Engineer: This site mixes arginines, acidic residues and exposed aromatic rings, so a binder has to reconcile charge with shape. Our target is a DUF4237 domain-containing protein from Nakamurella antarctica, and the binder is an antibody Fv.

Target: MFMFRKTKTSSSQFDRLGEDTGRFFYPKGEQLRMRSLPPDAASRPYRTYESTDAPLPEGYSLAQSVIAPWFAQPGGGTQFMVIGPEGYEAQILDLIDAGYLRHV

Starting design: VH: QVQLQQPGAELVQPGTSVRLSCKASGYTFTKFFIHWVKQRPGQGLEWIGEINPRKGYINYNEKFKTKATLTVDKSSSTAYMQLSSLTSEDSAVYYCTRALPGHRGFAYWGQGTLVTVSA VL: DIQMTQSPASLSASVGETVTITCRASGNIGNNLAWYQQKQGKSPQLLVYNIDNLADGVPSRFSGSESGTQYSLKINSLQPEDFGSYYCQHSYEDPYTFGSGTKLELK

Predicted complex (target, then binder):
């Protein structure tokens, strides 16, 4: 039986290529090894975050998945997507506004 | 039942602006983004952008960042897109659409507004 | 930006035939792939989300799959109402680009 608990992510760092208005982010370091940057990646801001002691906002969750292997890339890294209450759409900015994440 | 209602057509002059509306019903408006999609006659679909109606945060396709301005009116559950400096390249059907829970696919579409920019 | 390369651009088929439409993503999109049907003069309609999940009300003759870097939509035993245009789309990082489309015509 699979039991899913909403728990605070352990103190760790995350990153992404894109603004805080996106919905996907990654454990820092793994992302760098797990994919090649596309040619247009330089036009996107690199953002880094860390978790705080604050809990996820009420009803929010992180969907976690494993990145599949892709042409010339090993895959196997971790991806997080922020999800609002009852599966409603949300942004990383919602987690920052709630104090769960902060910029590093 | 989720519905997105759009006016059927707009006839406009080059160099002007037009504001397209998308009235949502059948769900809590602030819980889902409204996405906008362009389709020129006989052509494919282009994602224009999305707006978070809770906080007004917007992501634009860079191609449309200076053409389109997305807004919402929470009190009337209506999303708007303004298209500026209209040219013949802007003549198209414009759809508003909403995703399934979990950002999994656009399940709900307006009927589209045909914008015709007359010479 | 991730591009979706869709093929074929057009396809002629008879009622009762089985057809397959493919998309290739220019970057890793994971399972963030949807298929849409659009009939002439109508809004797009979601057929498949997350590669192989049928949207509500979609007949079981439609199916989605992936293999390597390609994603496929298969339509078994075509019916008259299946003719129209088909698009794939990724929903990973914005912009959420669509494939160029496949026009499925009766022949």
């Amino acid at each position: 039986m699979f039991m899913f608990r909403k728990t605070k992510t352990s103190s760790s760092q995350f990153d992404r290529l894109g603004e805080d208005t996106g919905r996907f982010f990654y454990p820092k370091g793994e992302q760098l090894r797990m994919r090649s940057l596309p040619p247009d990646a330089a036009s996107r801001p690199y953002r880094t975050y860390e978790s705080t002691d604050a809990p996820l906002p009420e009803g929010y969750s992180l969907a976690q998945s494993v990145i599949a292997p892709w042409f010339a890339q090993p895959g196997g890294g971790t991806q997080f997507m922020v999800i609002g209450p009852e599966g409603y759409e949300a942004q990383i900015l919602d987690l920052i506004d709630a104090g769960y994440l902060r910029h590093v | 039942q989720v519905q997105l209602q759009q006016p059927g057509a707009e006839l406009v002059q080059p160099g002007t602006s037009v504001r397209l509306s998308c009235k949502a019903s059948g769900y809590t408006f602030t819980k889902f983004f409204i996405h906008w999609v362009k389709q020129r006659p006989g052509q494919g679909l282009e994602w224009i952008g999305e707006i978070n109606p809770r906080k007004g945060y917007i992501n634009y396709n860079e191609k449309f960042k200076t053409k389109a301005t997305l807004t919402v009116d929470k009190s009337s559950s209506t999303a708007y897109m303004q298209l500026s400096s209209l040219t013949s390249e802007d003549s198209a059907v414009y759809y508003c659409t909403r995703a399934l829970p979990g950002h999994r696919g656009f399940a709900y579409w307006g009927q589209g507004t045909l914008v015709t920019v007359s010479a | 930006d991730i591009q979706m390369t869709q093929s074929p651009a057009s396809l002629s088929a008879s009622v009762g035939e089985t057809v397959t439409i493919t998309c290739r993503a220019s970057g890793n999109i994971g399972n963030n792939l949807a298929w849409y049907q659009q009939k002439q003069g109508k809004s797009p309609q979601l057929l498949v989300y997350n590669i192989d999940n049928l949207a509500d009300g979609v007949p079981s003759r439609f199916s989605g799959s992936e293999s390597g870097t390609q994603y496929s939509l298969k339509i078994n035993s075509l019916q008259p109402e299946d003719f129209g245009s088909y698009y794939c789309q990724h929903s990973y990082e914005d912009p959420y680009t669509f494939g160029s489309g496949t026009k499925l015509e009766l022949k």

Analyst: Every structure and outcome here is a computed prediction, with no experimental check. Numbering runs sequentially along each chain. Binder residues carry VH or VL, and unmarked residues are the target's.

Engineer: The first round is VH A99L, in CDR-H3, where alanine only grazes E89. How well does the binder do after that swap?

Analyst: Probably better than before. Leucine packs against E89, and its extra bulk may fill spare room, although VH H103 loses its hydrogen bond to that glutamate. This becomes the parent sequence, the design that further swaps build on.

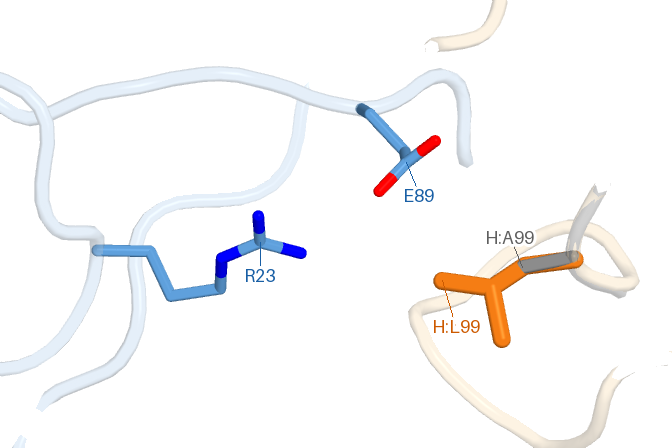
VH A99L near R23 and E89, with the old side chain gray, the new one orange and target residues blue. Throughout, dashed lines are the polar contacts of just the one model drawn; the description keeps to bonds found in a majority of the models.

Engineer: VH P101, in the same loop, rests on G87. Would VH P101F improve the binder?

Analyst: Probably not; it looks worse. Phenylalanine lies against E86 instead, while VH G102 loses its backbone hydrogen bond to G87 and VH H103 its bond to R23. Proline's rigidity may hold the loop in shape for both.

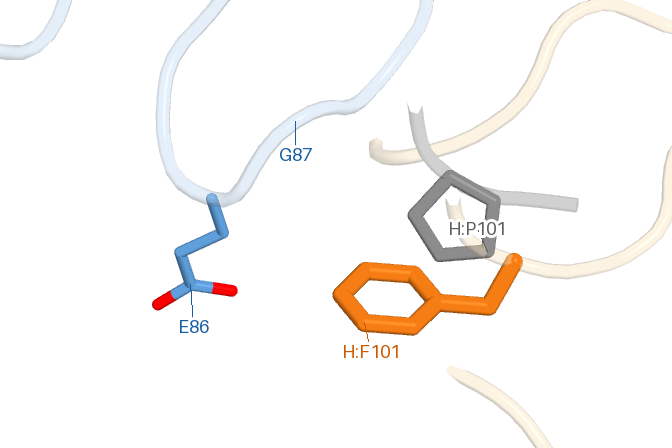
VH P101F beside E86 and G87.

Engineer: VL Y92, in CDR-L3, touches F24 and hydrogen-bonds to Y26 and Q79. Is VL Y92H a downgrade from the parent sequence?

Analyst: No, essentially a lateral move in the prediction. Histidine stays on F24 but gives up both bonds. A new one from VL N28 to Q79 may compensate. Tyrosine stays.

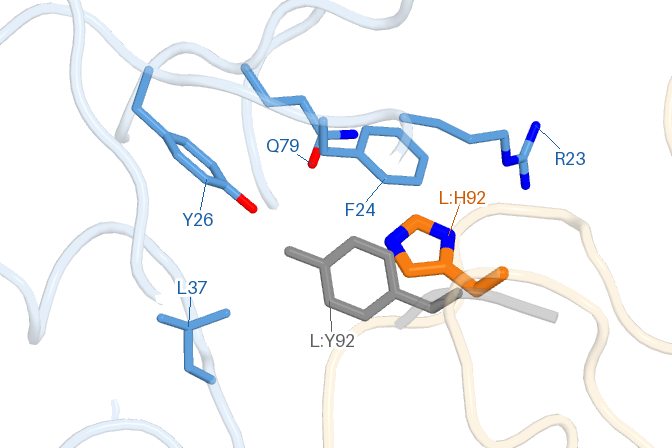
VL Y92H with F24, Y26 and Q79.

Engineer: VL N32, in CDR-L1, just brushes F24. How does it bind after VL N32Q?

Analyst: Probably about as well as before. The longer amide reaches R23 and forms a hydrogen bond, but that brings no evident gain, so asparagine stays.

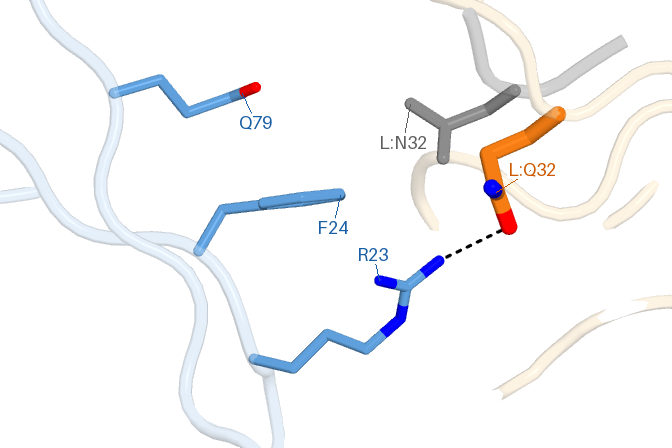
VL N32Q near R23, F24 and Q79.

Engineer: VL E93, in CDR-L3, forms a salt bridge with R16 and leans on F24. Would VL E93D help?

Analyst: Probably, yes. Aspartate keeps both contacts and adds a hydrogen bond to Y26. The pose shifts, and VH K31 now meets G87 and the backbone of E86. The shorter acid seems to seat the binder better, and it joins the parent sequence.

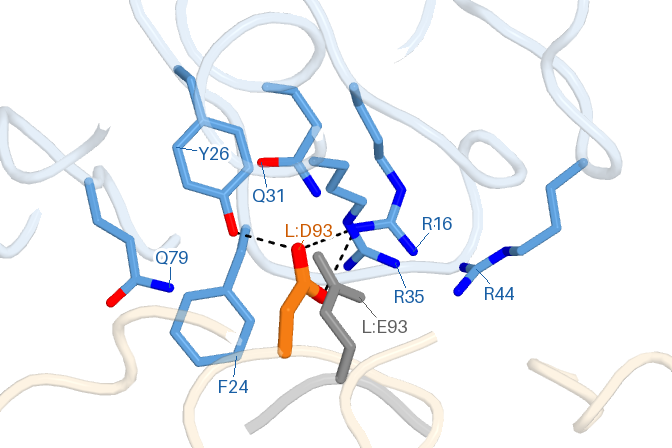
VL E93D with R16, F24 and Y26.

Engineer: VH H103, in CDR-H3, nestles against R23, F24 and M81. Should we consider VH H103Y a downgrade?

Analyst: Yes, a large predicted downgrade. Tyrosine finds no lasting contact with the target, and the pose moves. The space probably cannot take the larger ring.

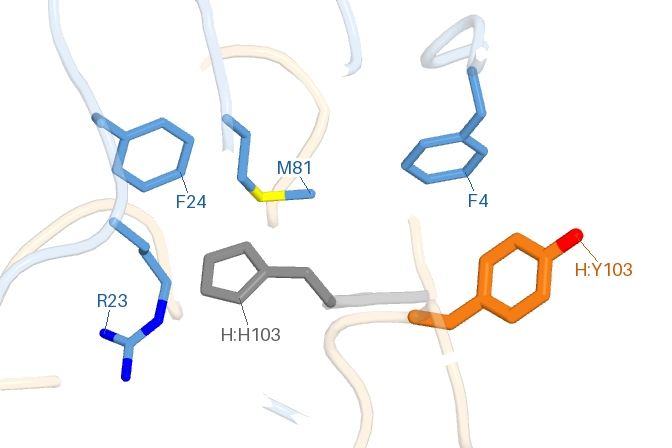
VH H103Y near R23, F24 and M81.

Engineer: In the current parent sequence, VL N32 only skims I67 and Q79. How does it bind with VL N32D?

Analyst: Probably less well. Aspartate forms a salt bridge with R23, but the pose shifts and VH K31 loses contacts with E86, G87 and E89. Reaching R23 from here pays off with neither glutamine nor aspartate, and the added charge may pull the binder out of position.

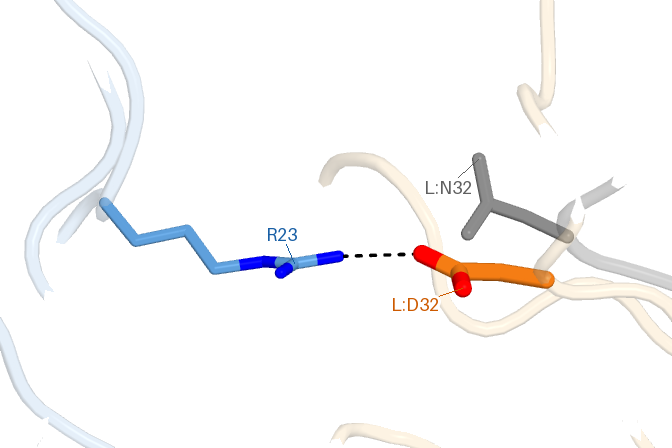
VL N32D beside R23, with the old binder laid onto the new pose.

Engineer: VH K31, in CDR-H1, lies along G87 and Y88 and hydrogen-bonds to the backbones of E86 and E89. Would VH K31F be an improvement?

Analyst: Probably not; it looks far worse. Phenylalanine retains Y88 and the backbone bond to E89 but loses E86 and G87. A flexible, positive side chain likely suits this acidic loop better than a nonpolar ring.

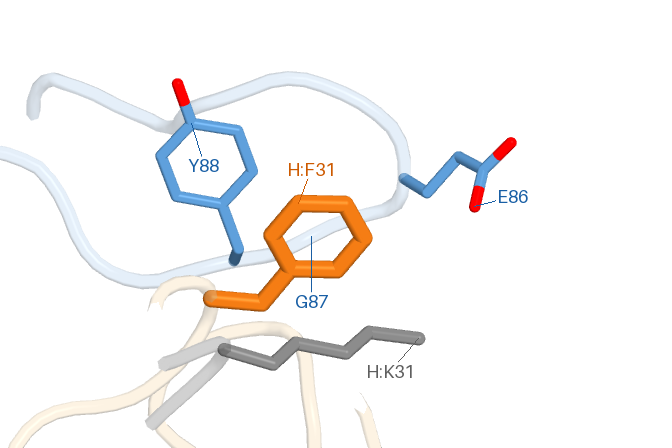
VH K31F against E86, G87 and Y88.

Engineer: Nearby, VH F33 packs against R23, E89, A90 and Q91, and its backbone bonds to E89. Is VH F33M a step down?

Analyst: Yes, a steep one, as modelled. Methionine holds on to E89 and Q91 but loses R23 and A90, and the pose changes. Hydrophobicity alone apparently cannot replace the broad, flat ring.

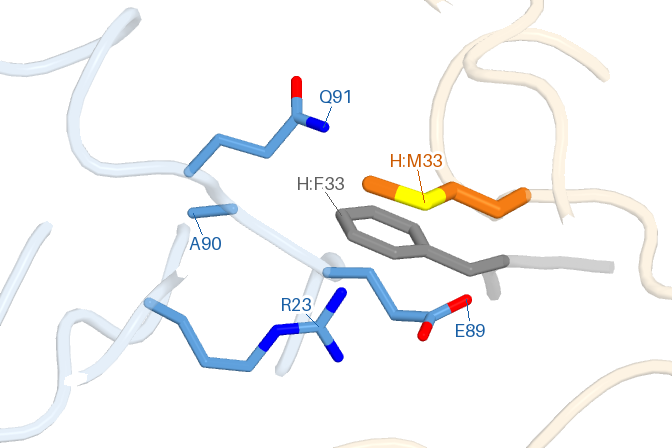
VH F33M among R23, E89, A90 and Q91.

Engineer: VH N59, in CDR-H2, sits against T21. What is binding like after VH N59T?

Analyst: Probably much weaker. Threonine hydrogen-bonds to T21, yet over in CDR-H1, contacts with E86, G87 and E89 disappear. The local contacts don't explain so large a drop.

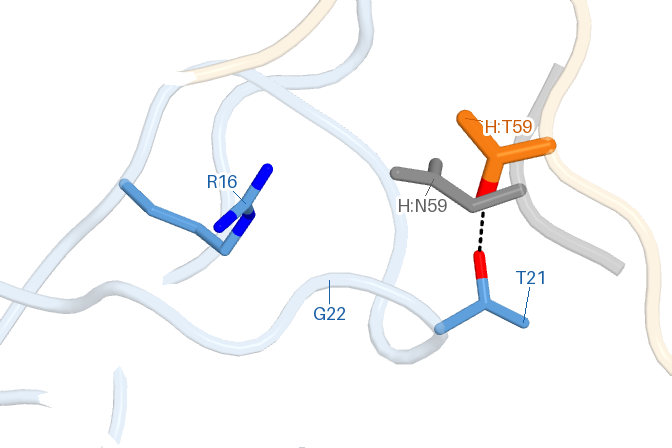
VH N59T near T21 and G22.

Engineer: Its neighbor VH I58 reaches T21 only through a backbone hydrogen bond. Would VH I58A make the binder better?

Analyst: Probably, yes. That bond survives, and new ones link VH R54 to Y60 and the VH Y57 backbone to Q91. The effect seems indirect, with the smaller side chain perhaps letting CDR-H2 settle. Alanine enters the parent sequence.

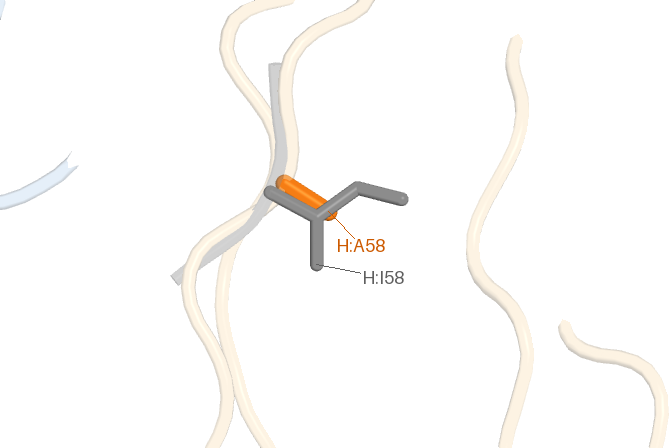
VH I58A, with no target residue close enough to be drawn.

Engineer: VL D94, in CDR-L3, makes salt bridges with R16 and R44, plus a backbone hydrogen bond to R44. Does VL D94R count as a downgrade?

Analyst: Yes, the prediction falls sharply. Both bridges vanish and the pose shifts. The new arginine bonds to the T21 backbone but sits close to the positive R23. Reversing the charge probably turns attraction into repulsion.

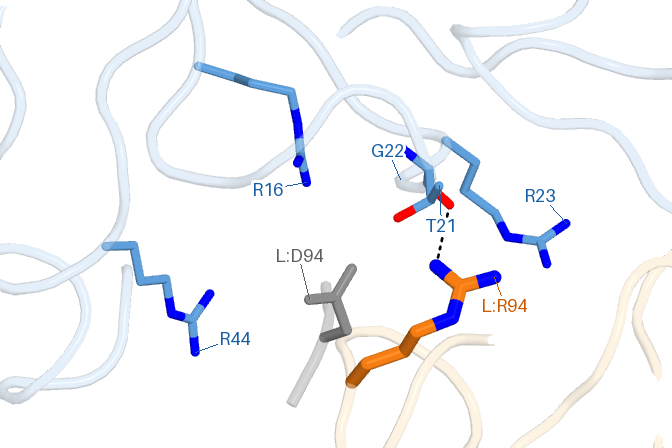
VL D94R with R16, T21, R23 and R44.

Engineer: Back to VH F33, still touching R23, E89, A90 and Q91. How well does it bind after VH F33H?

Analyst: Probably far less well. Like methionine, histidine keeps E89 and Q91, loses R23 and A90, and moves the pose. A smaller, polar ring seems no better at spanning this patch.

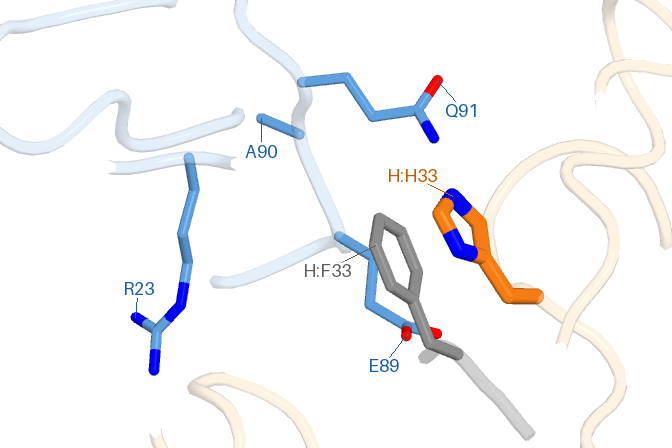
VH F33H among R23, E89, A90 and Q91.

Engineer: VL D93 pairs with R16, touches F24 and hydrogen-bonds to Y26. Would VL D93M do better?

Analyst: Probably not; it looks worse. Methionine packs against Y26 and R35 but forfeits the salt bridge and hydrogen bond. With glutamate also behind aspartate, both charge and short reach appear to matter.

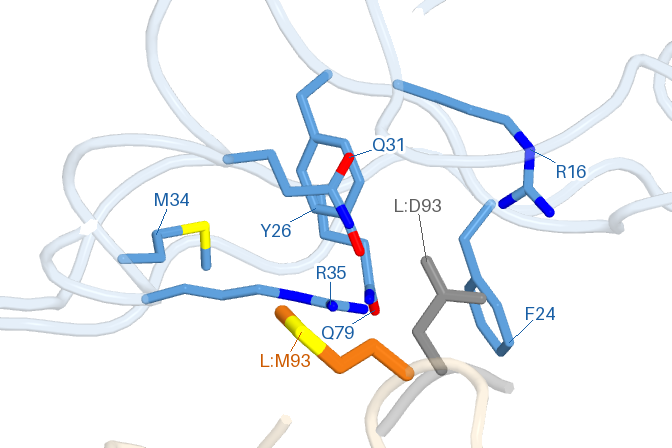
VL D93M with R16, F24, Y26 and R35.

Engineer: VH Y57, in CDR-H2, rests on L93, and its backbone bonds to Q91. Is VH Y57W a downgrade?

Analyst: No, it is predicted to be about level. Tryptophan keeps those contacts and spreads over Q91, D94 and D97. Covering such polar surface may earn little, and tyrosine stays.

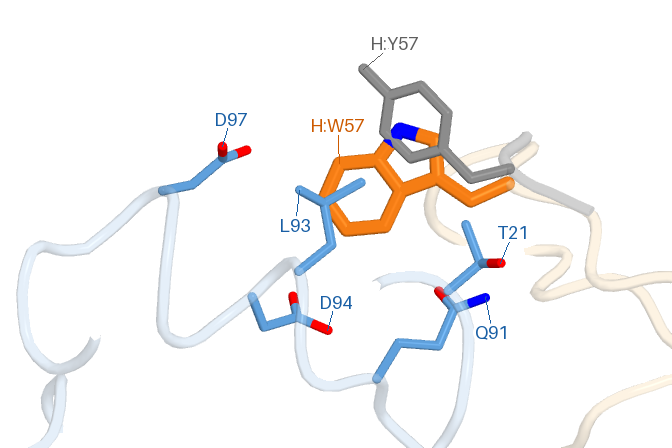
VH Y57W with Q91, L93, D94 and D97.

Engineer: VL N28, in CDR-L1, touches M34 and W70 and hydrogen-bonds to W70 and the A68 backbone. How does binding look after VL N28Y?

Analyst: Probably much worse. Tyrosine contacts S36, I67, A68 and W70, but both hydrogen bonds go and the pose shifts. The compact amide likely fits where a bulky ring cannot.

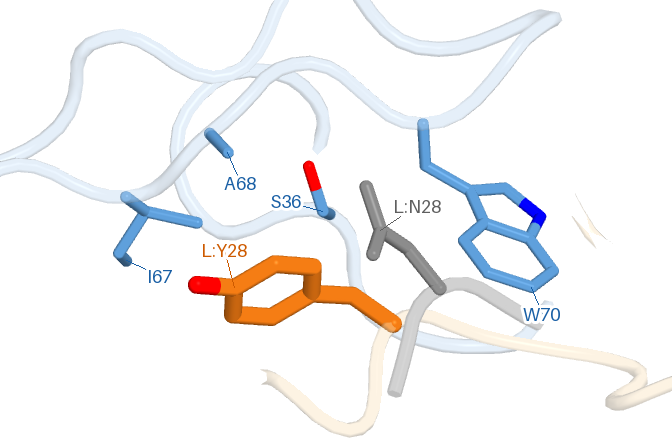
VL N28Y with S36, I67, A68 and W70, the old binder laid onto the new pose.

Engineer: Which design comes out best overall?

Analyst: The one carrying VH I58A/A99L and VL E93D. It is predicted to be far better than the start, with a confidently modelled interface.

Final design: VH: QVQLQQPGAELVQPGTSVRLSCKASGYTFTKFFIHWVKQRPGQGLEWIGEINPRKGYANYNEKFKTKATLTVDKSSSTAYMQLSSLTSEDSAVYYCTRLLPGHRGFAYWGQGTLVTVSA VL: DIQMTQSPASLSASVGETVTITCRASGNIGNNLAWYQQKQGKSPQLLVYNIDNLADGVPSRFSGSESGTQYSLKINSLQPEDFGSYYCQHSYDDPYTFGSGTKLELK

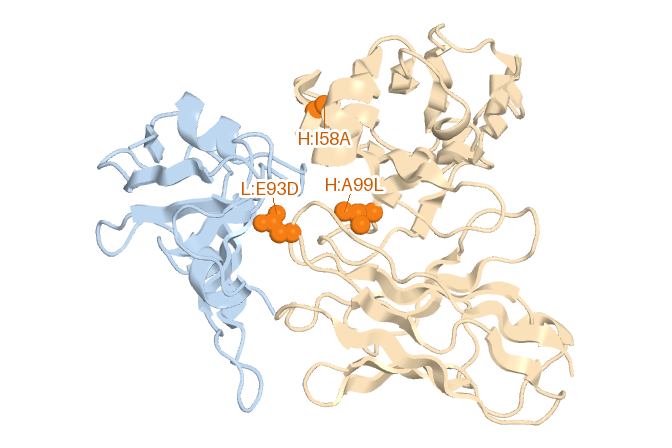
The final complex, with the target pale blue, the binder pale orange and the changed side chains as orange spheres.

Engineer: So what does this target want from a binder?

Analyst: Along the loop from E86 to Q91, the predictions favor lysine at VH 31, phenylalanine at VH 33, leucine at VH 99 and proline at VH 101. They favor histidine at VH 103 against R23, F24 and M81, short acids at VL 93 and VL 94 facing R16 and R44, and a small amide at VL 28 beside W70. In CDR-H2 they prefer alanine at VH 58 and asparagine at VH 59, while VH R54 and VH K55 pair with the target's D94.

VH 57 and VL 92 each tolerate another aromatic residue. The changes to avoid are bulkier rings at VH 31, VH 101, VH 103 and VL 28, a positive charge at VL 94, an acid at VL 32, and any trade of established contacts for one appealing new bond.